The target is an SDR family NAD(P)-dependent oxidoreductase from Enterobacteriaceae, possibly a single domain of it. The site spans a helix, the loop that follows and the adjoining strands, and the binder is an antibody Fv. All structures and outcomes here come from computation, not experiment.

Target: MKLDLTGKVAVVSGSTSGIGQGIAAGLAKAGATVVVVGRKQRGVDDSMAAIATQTPTASLRGVVADLSTEDGVAALIAAVPT

Starting design: VH: EVQLVESGGGLVQPGGSLRLSCAASGFTISFDAMSWVRQAPGKGLEWVSLIYIGGDTDYADSVKGRFIISRDNSKNTLYLQMNSLRAEDTAVYYCARDLNYKGFAVWGQGTTVTVSS VL: DIQLTQSPSFLSASVGDRVTITCRASQGILIFLAWYQQKPGKAPKLLIYGVSYLQSGVPSRFSGSGSGTEFKLTISSLQPEDFATYYCQQVYRSSSQTFGQGTRLEIK

A model of the two together, with the target as the first chain:
């Protein structure tokens, strides 16, 4: 089965490492615009670089937000297309 | 149609200030990182500043502490506040949609800043 | 900062020629290299991103190659509209992006 997520936007929490990064990479390879979320810009940049190295045509956006706080969740929502 | 249009350039004395604007259309400015790039007369391109999607900023060392990048989402407009201007800041200033590893696919036409006594 | 050095700085060539411009980085930048074309009085135009991926609308006579610290832009058969200045850019460090000094390609 081949997924085509072109035109979709996916937000992946915990996407700067581990299983979350793998999920973000898979969604990007399927054509989604993937929002990589992390607490620090360096972690977001490193994750985007890892995904882009494997799939340079991927559509990625990086957002720094602390999703353990209400302010961080609000910042992410404001930064993502509705 | 995706467009960026810079404005606000002009002649200014050393030590003066100037604010550049970059009006965006065809996309929402807060959903992408945005950069300013400048080009001195007869010289190459120099990256100046970046505002990230989340609002954090970074600056080239040559302008850090003097320039402030910002945006007004209600006007879909990016700004560059330039303070303590020097002769070496004389350049055409471009705004660009910064897609990170995918490069800068959309540029404005540029606005000229001349810093001269 | 990561310095990008282009060679040659100036190149004279004829329509139909194959030309290659080299961009060398002071340290490894993985695949985070882009190429731009700029004509006098105009904004730069993105040609290639990710070392070798053509931007939409760019003619297939443009190609990119390289890895690590050495990258090349090749134009397989020059056309009259290709006479311009070309810049490489690294985006490996988002916080301190840099451009090469440029290569001016002129008609012989």
């Amino acid at each position: 089965m081949k997924l085509d997520l072109t035109g979709k936007v996916a937000v992946v929490s915990g996407s700067t490492s581990g299983i979350g990064q793998g999920i973000a990479a898979g969604l990007a390879k399927a054509g989604a615009t993937v929002v990589v979320v992390g607490r620090k810009q360096r972690g977001v940049d490193d994750s985007m670089a890892a995904i882009a190295t494997q799939t340079p045509t991927a559509s990625l956006r990086g957002v720094v937000a602390d999703l353990s706080t209400e302010d961080g969740v609000a910042a992410l929502i404001a930064a993502v297309p509705t | 149609e995706v467009q960026l249009v810079e404005s606000g350039g002009g002649l200014v004395q050393p030590g003066g200030s100037l604010r550049l604007s970059c009006a965006a259309s065809g996309f929402t400015i807060s959903f992408d990182a945005m950069s300013w790039v400048r080009q001195a007369p007869g010289k190459g391109l120099e990256w100046v500043s970046l505002i990230y999607i989340g609002g954090d900023t970074d600056y080239a060392d040559s302008v850090k502490g003097r320039f402030i990048i910002s945006r007004d989402n209600s006007k879909n407009t990016l700004y560059l506040q330039m303070n303590s201007l020097r002769a070496e800041d004389t350049a055409v200033y471009y705004c660009a949609r910064d897609l990170n590893y995918k490069g800068f696919a959309v540029w404005g036409q540029g606005t000229t800043v001349t810093v001269s006594s | 900062d990561i310095q990008l050095t282009q060679s040659p700085s100036f190149l004279s060539a004829s329509v139909g020629d194959r030309v290659t411009i080299t961009c060398r980085a002071s340290q490894g930048i993985l695949i985070f290299l882009a190429w731009y074309q700029q004509k006098p009085g105009k904004a730069p135009k993105l040609l290639i991103y990710g070392v070798s991926y053509l931007q939409s609308g760019v003619p297939s006579r443009f190609s990119g190659s390289g890895s690590g610290t050495e990258f090349k832009l090749t134009i397989s058969s020059l056309q009259p509209e290709d006479f311009a200045t070309y810049y490489c850019q690294q985006v490996y460090r988002s916080s301190s992006q840099t451009f090469g000094q440029g290569t001016r390609l002129e008609i012989k």

Numbering is sequential along each chain. H: and L: mark the binder's heavy and light chains, and target residues have no prefix. The starting design is the initial reference, and any design that ranks higher replaces it.

The first design changes H:Tyr52 to Arg and H:Tyr101 to Gln. The former tyrosine rests on Gln41, while the latter, in CDR-H3, lies against Ala52 and Leu60 and hydrogen-bonds to the Ala58 and Leu60 backbone. The pair is computed to be favorable and is carried forward. H:Arg52 only grazes Gln41, but H:Gln101 meets Ala52 and bonds to the Pro56 and Ala58 backbone. H:Phe31 shifts from Ala79 onto Thr33 and Val35, so better seating may contribute, though neither substitution is isolated.

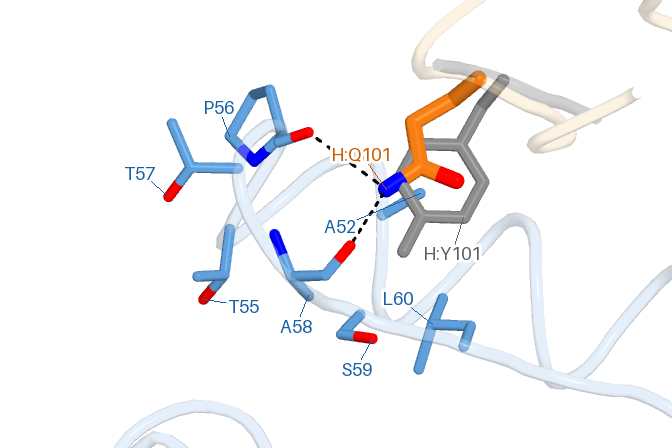
H:Tyr101 to Gln near Ala52, Pro56, Ala58 and Leu60, with the old side chain gray, the new one orange and target residues blue. In every panel, a dashed line is a polar contact in that particular model; only those that persist from model to model count as bonds in the text.

H:Ser30 to Asp and L:Ser94 to Thr replace residues with no steady target contact. The ranking is essentially unchanged, and the reference stays. The new side chains merely brush Ala79 and Asp45, respectively, probably too lightly to matter.

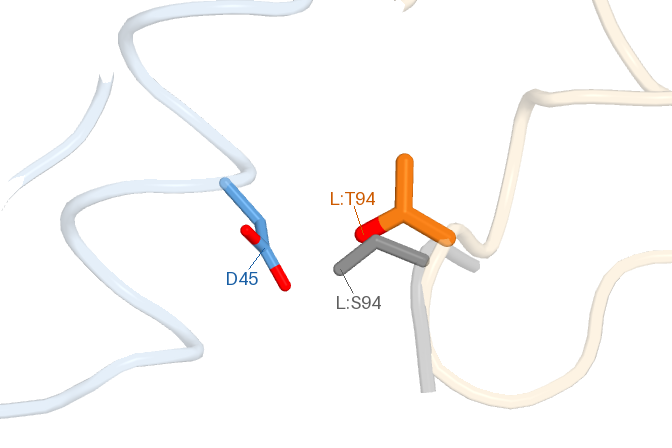
L:Ser94 to Thr beside Asp45.

H:Asp58 to Tyr alters a CDR-H2 residue that also lacks a steady contact. This design ranks higher and becomes the reference. The tyrosine lies against Gln41 and hydrogen-bonds to it, and H:Arg52 now forms a salt bridge with Asp45. The longer side chain supplies reach, and removing a nearby negative charge may free the arginine to pair with the target.

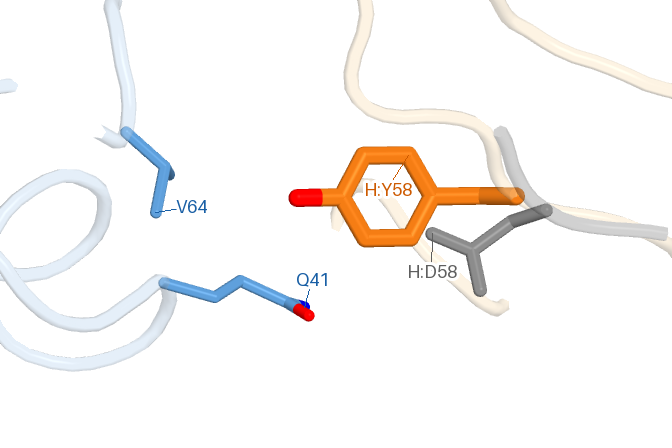
H:Asp58 to Tyr with Gln41 and Val64.

H:Phe31 to Trp enlarges a CDR-H1 ring that sits among Val9, Thr33, Val35, Arg61, Val80 and Pro81, with a backbone hydrogen bond to Arg61. Predicted binding is about the same, so phenylalanine stays. Tryptophan keeps these contacts, suggesting that this largely nonpolar patch accepts either ring.

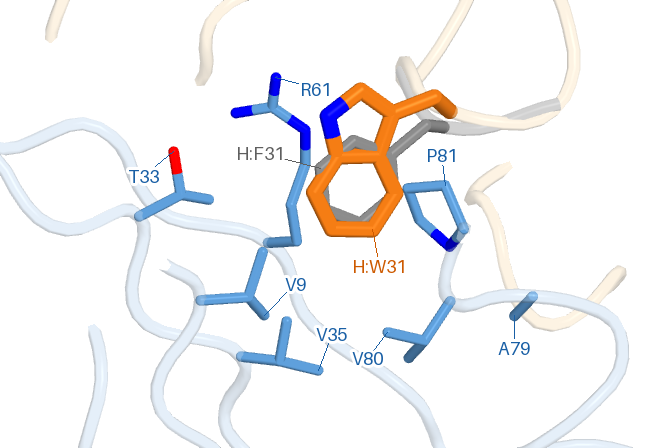
H:Phe31 to Trp among Val9, Thr33, Val35, Arg61, Val80 and Pro81.

The next design combines H:Asp32 to Glu, H:Arg52 to Tyr, H:Tyr58 to Ser and H:Asn100 to Leu. The original residues engage Arg61, Asp45, Gln41 and Met48, respectively. The result is a large predicted loss. H:Glu32 still pairs with Arg61 and H:Leu100 still touches Met48, but the Asp45 salt bridge is gone and H:Ser58 falls short of the target. Although H:Tyr52 reaches Gln41, these CDR-H2 losses are a plausible cause.

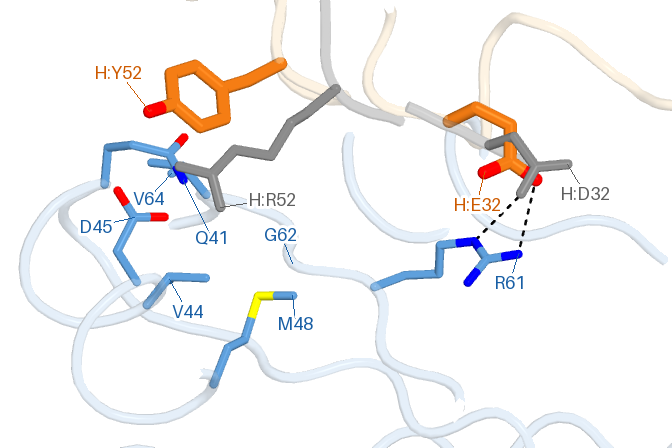
H:Arg52 to Tyr and H:Asp32 to Glu near Gln41, Asp45 and Arg61.

H:Gln101 to Met and H:Lys102 to Met replace residues that hydrogen-bond to the target loop's backbone, from Pro56 to Ala58. The design ranks far lower, and no reliable binding geometry emerges. Methionine side chains cannot donate such bonds, which may explain the loss.

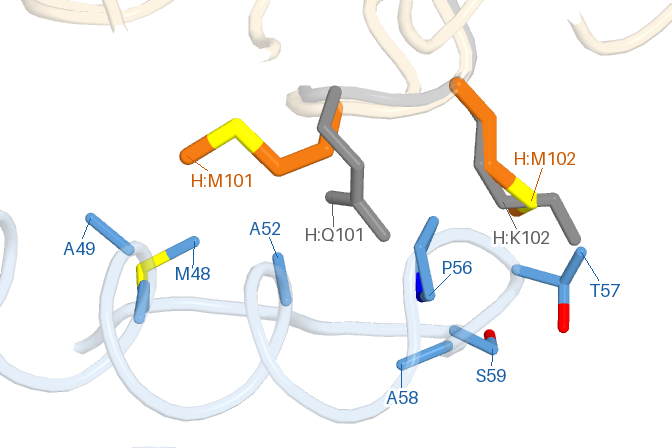
H:Gln101 to Met and H:Lys102 to Met beside Ala52, Pro56, Thr57 and Ala58.

H:Phe31 to Ile comes with L:Phe32 to Gly, L:Tyr49 to Lys and L:Ser95 to Gly. H:Phe31 occupies the nonpolar patch, L:Phe32 covers Ala49 and Ala52, framework residue L:Tyr49 skims Pro56 and Thr57, and L:Ser95 skims Gln41. The combination is computed to be strongly unfavorable. H:Ile31 retains only the backbone bond, and L:Gly32 and L:Lys49 make no steady contact. Losing packing on both strands and helix is the likely cost.

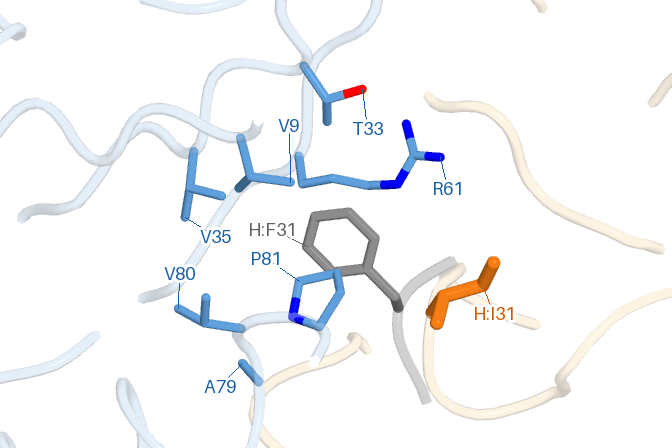
H:Phe31 to Ile near Val9, Thr33, Val35, Arg61, Val80 and Pro81.

H:Phe31 to Ile is then paired with H:Ser30 to Asn, at a serine that lightly touches Ala79. This is a poorer predicted binder. H:Asn30 grazes Ala78, and isoleucine again gives up the ring's packing, which suggests that the patch needs a broad side chain as well as a hydrophobic one.

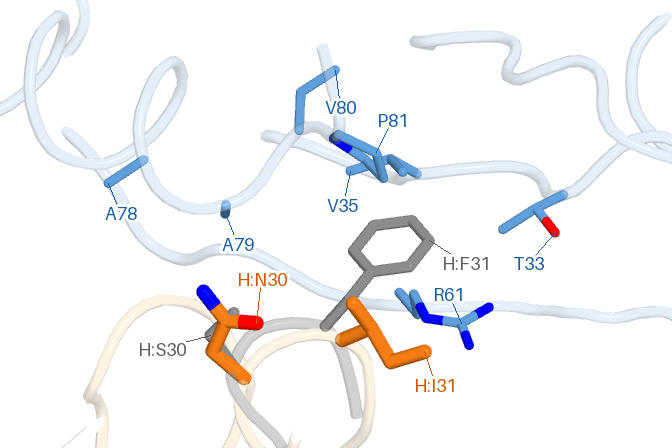
H:Phe31 to Ile and H:Ser30 to Asn near Val35, Arg61, Ala78 and Val80.

Another design carries H:Asp32 to Lys, H:Asp56 to Asn, L:Tyr53 to Phe and L:Ser94 to Tyr. In the reference, H:Asp32 pairs with Arg61, H:Asp56 touches Val64, L:Tyr53 lies on Pro56 and Thr57, and L:Ser94 hydrogen-bonds to Asp45. It ranks much lower and cannot be placed on the target with confidence. Putting a positive charge opposite Arg61 is the obvious suspect, but it is not tested alone.

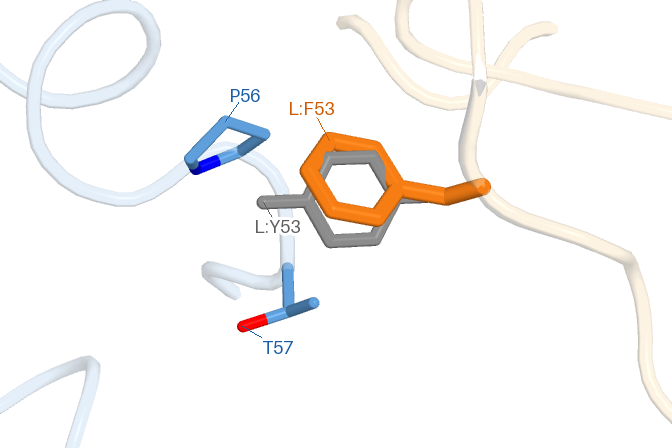
L:Tyr53 to Phe beside Pro56 and Thr57, with the variant overlaid on the reference pose.

H:Arg52 to Tyr, H:Tyr58 to Asp and H:Gln101 to Tyr restore the starting residues at positions now contacting Asp45, Gln41 and the target loop. They are joined by L:Leu30 to Gly, where leucine grazes Thr53. A large predicted loss follows. The restored tyrosines regain their earlier contacts, but the Asp45 salt bridge disappears and H:Phe31 leaves Val9, Thr33 and Val35, apparently undoing the earlier gains.

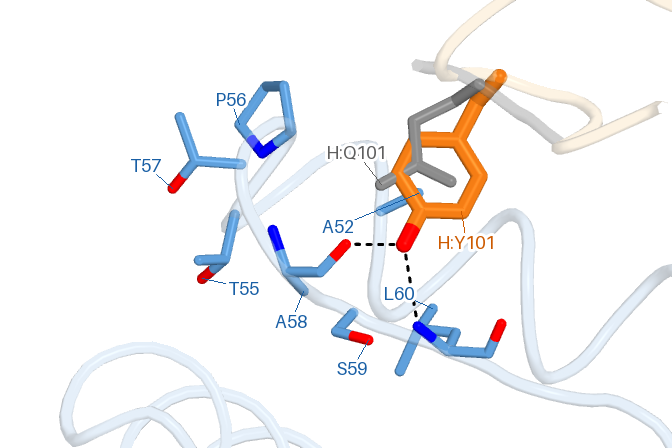
H:Gln101 to Tyr near Ala52, Pro56, Ala58 and Leu60.

H:Ile53 to Ser and L:Phe32 to Tyr alter residues that press against Arg61, Val63 and Ala79, and against Ala49 and Ala52, respectively. The pair is computed to be unfavorable. L:Tyr32 bonds to the Ala49 backbone but leaves Ala52, serine makes only glancing contacts, and H:Phe31 slips off Val9, Thr33 and Val35. The isoleucine may help hold that ring in place.

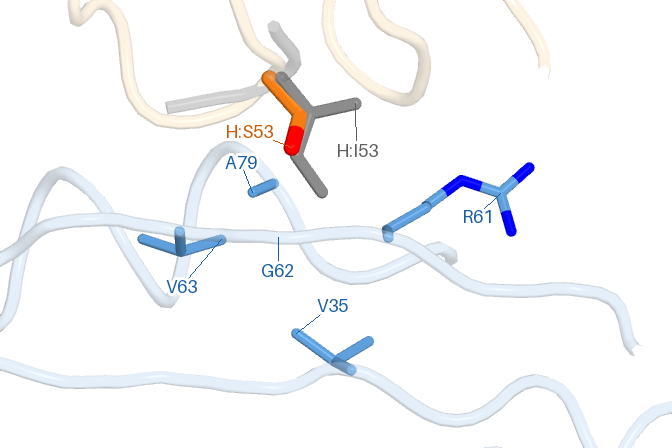
H:Ile53 to Ser near Arg61, Val63 and Ala79.

H:Asn100 to Trp, at the Met48 contact, accompanies L:Tyr53 to His, at Pro56 and Thr57. This design ranks lower. Tryptophan spreads across Met48, Ala49 and Ala52, while histidine keeps only Pro56. Either crowding at the helix or reduced coverage of the loop could be responsible.

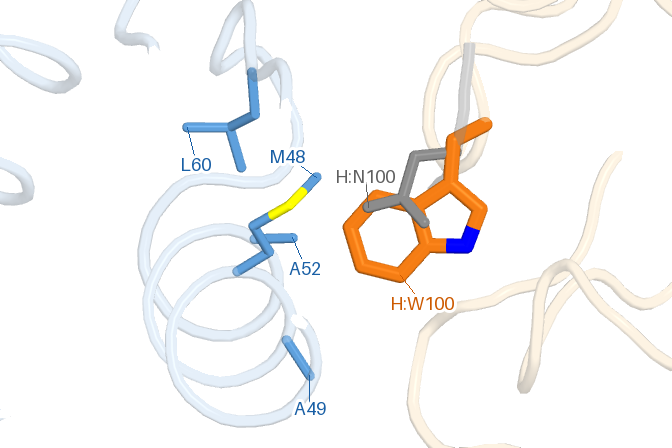
H:Asn100 to Trp near Met48, Ala49 and Ala52.

H:Asn100 to Asp, made alone, adds a charge next to Met48. It gives a predicted loss. The Met48 contact persists, but H:Gln101 moves to Ala49, giving up Ala52 and its bonds to the loop backbone. In this background, the cost may lie in that rearrangement.

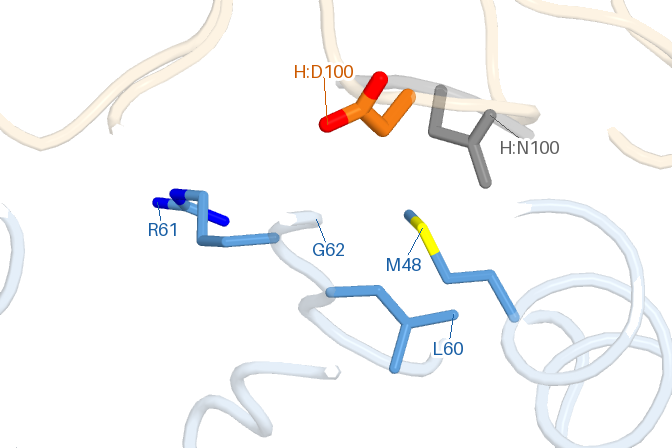
H:Asn100 to Asp near Met48, Leu60 and Arg61.

H:Gly54 to Asn adds a side chain where CDR-H2 passes lightly over Gly62, Val63 and Ala79. The variant is a poorer predicted binder. Asparagine touches Val63 and bonds to the Val64 backbone, so the contacts do not explain the result. Glycine may better suit the loop's shape.

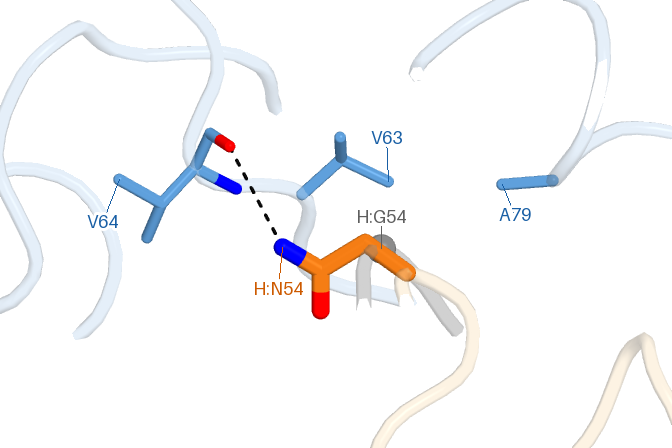
H:Gly54 to Asn with Val63, Val64 and Ala79.

H:Ile53 to Leu, at the contact with Arg61, Val63 and Ala79, is combined with L:Ile31 to Arg, where isoleucine brushes Ala52 and Thr53. The design ranks below the reference. Leucine keeps the same partners and arginine finds none, so the modest contact changes leave the cause unclear.

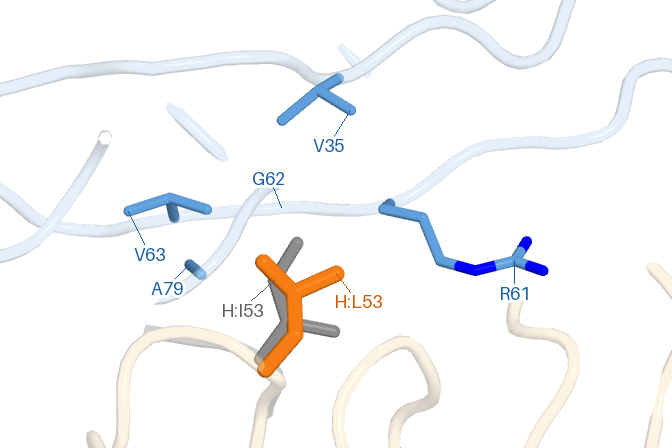
H:Ile53 to Leu near Arg61, Val63 and Ala79.

H:Arg52 to Thr, H:Ile53 to Tyr, H:Asn100 to Trp and H:Lys102 to Trp replace the partners of Asp45, Val63, Met48 and Thr57, respectively. The set is computed to be highly unfavorable, with no dependable model of the complex. It removes charged contacts and adds bulky rings, and either could disrupt the fit.

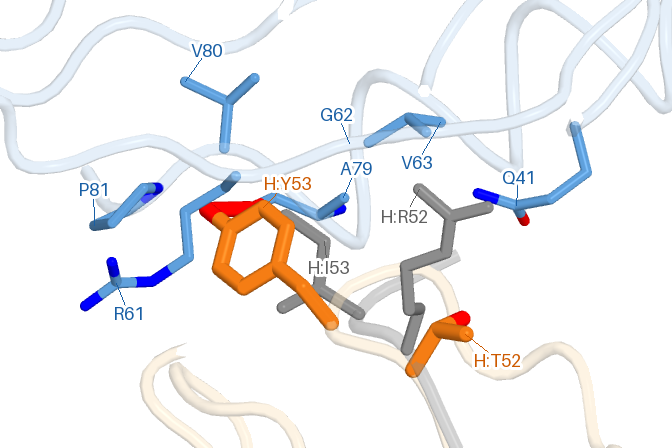
H:Ile53 to Tyr and H:Arg52 to Thr near Gln41, Arg61, Val63 and Ala79.

H:Phe31 to Trp and H:Asn100 to Asp, at the nonpolar patch and Met48, return alongside L:Leu30 to Lys and L:Phe32 to Leu. L:Leu30 grazes Thr53, and L:Phe32 covers Ala49 and Ala52. Together they give a predicted gain and become the reference. L:Lys30 settles on Thr53, L:Leu32 keeps both alanines, and L:Tyr92 reaches Ala49. H:Gln101 trades its loop hydrogen bonds for contact with Met48. Since the heavy-chain substitutions are neutral or unfavorable alone, the benefit probably depends on the light-chain changes or on the combination.

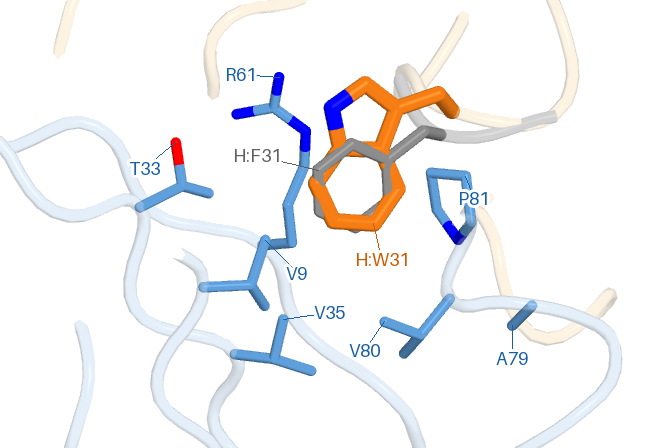
H:Phe31 to Trp against Val9, Thr33, Val35, Arg61, Val80 and Pro81.

L:Tyr49 to Arg replaces the framework ring that skims Pro56 and Thr57. This substitution ranks lower. Arginine makes no steady contact, and both H:Lys102 and L:Tyr53 lose their packing against Thr57, suggesting that the tyrosine supports its neighbors.

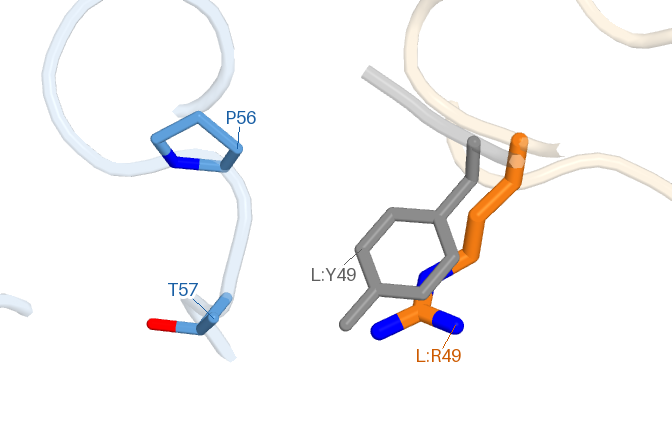
L:Tyr49 to Arg beside Pro56 and Thr57.

The best design overall carries H:Trp31, H:Arg52, H:Tyr58, H:Asp100, H:Gln101, L:Lys30 and L:Leu32. It is a far better predicted binder than the start, and its interface is modelled with confidence.

Final design: VH: EVQLVESGGGLVQPGGSLRLSCAASGFTISWDAMSWVRQAPGKGLEWVSLIRIGGDTYYADSVKGRFIISRDNSKNTLYLQMNSLRAEDTAVYYCARDLDQKGFAVWGQGTTVTVSS VL: DIQLTQSPSFLSASVGDRVTITCRASQGIKILLAWYQQKPGKAPKLLIYGVSYLQSGVPSRFSGSGSGTEFKLTISSLQPEDFATYYCQQVYRSSSQTFGQGTRLEIK

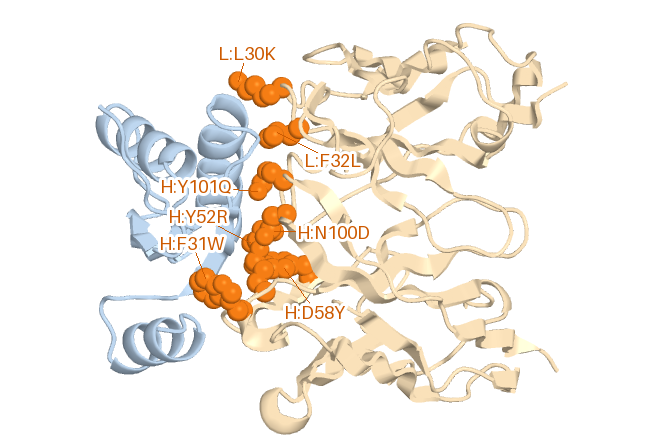
The final complex, with the target pale blue, the binder pale orange and side chains that differ from the start as orange spheres.

Against this target, the predictions favor an aromatic ring at H:31 on the patch around Val9, Val35 and Val80, with isoleucine at H:53 against Val63 and glycine at H:54. They favor complementary charges, an acid at H:32 for Arg61 and arginine at H:52 for Asp45, together with tyrosine at H:58 to reach Gln41. Along the helix, the preferred arrangement has a compact residue at H:100, glutamine at H:101 and a hydrophobic side chain at L:32, with H:Asp100 and L:Lys30 supported only in combination. The Pro56 and Thr57 loop is best served by H:Lys102 and tyrosines at L:49 and L:53.

The predictions disfavor designs that shrink the hydrophobic anchors, put a positive charge at H:32 or L:49, replace the polar H:101 and H:102 pair with methionines, or add several bulky rings at once. Much of this evidence comes from grouped substitutions, and added contacts alone do not ensure a predicted gain.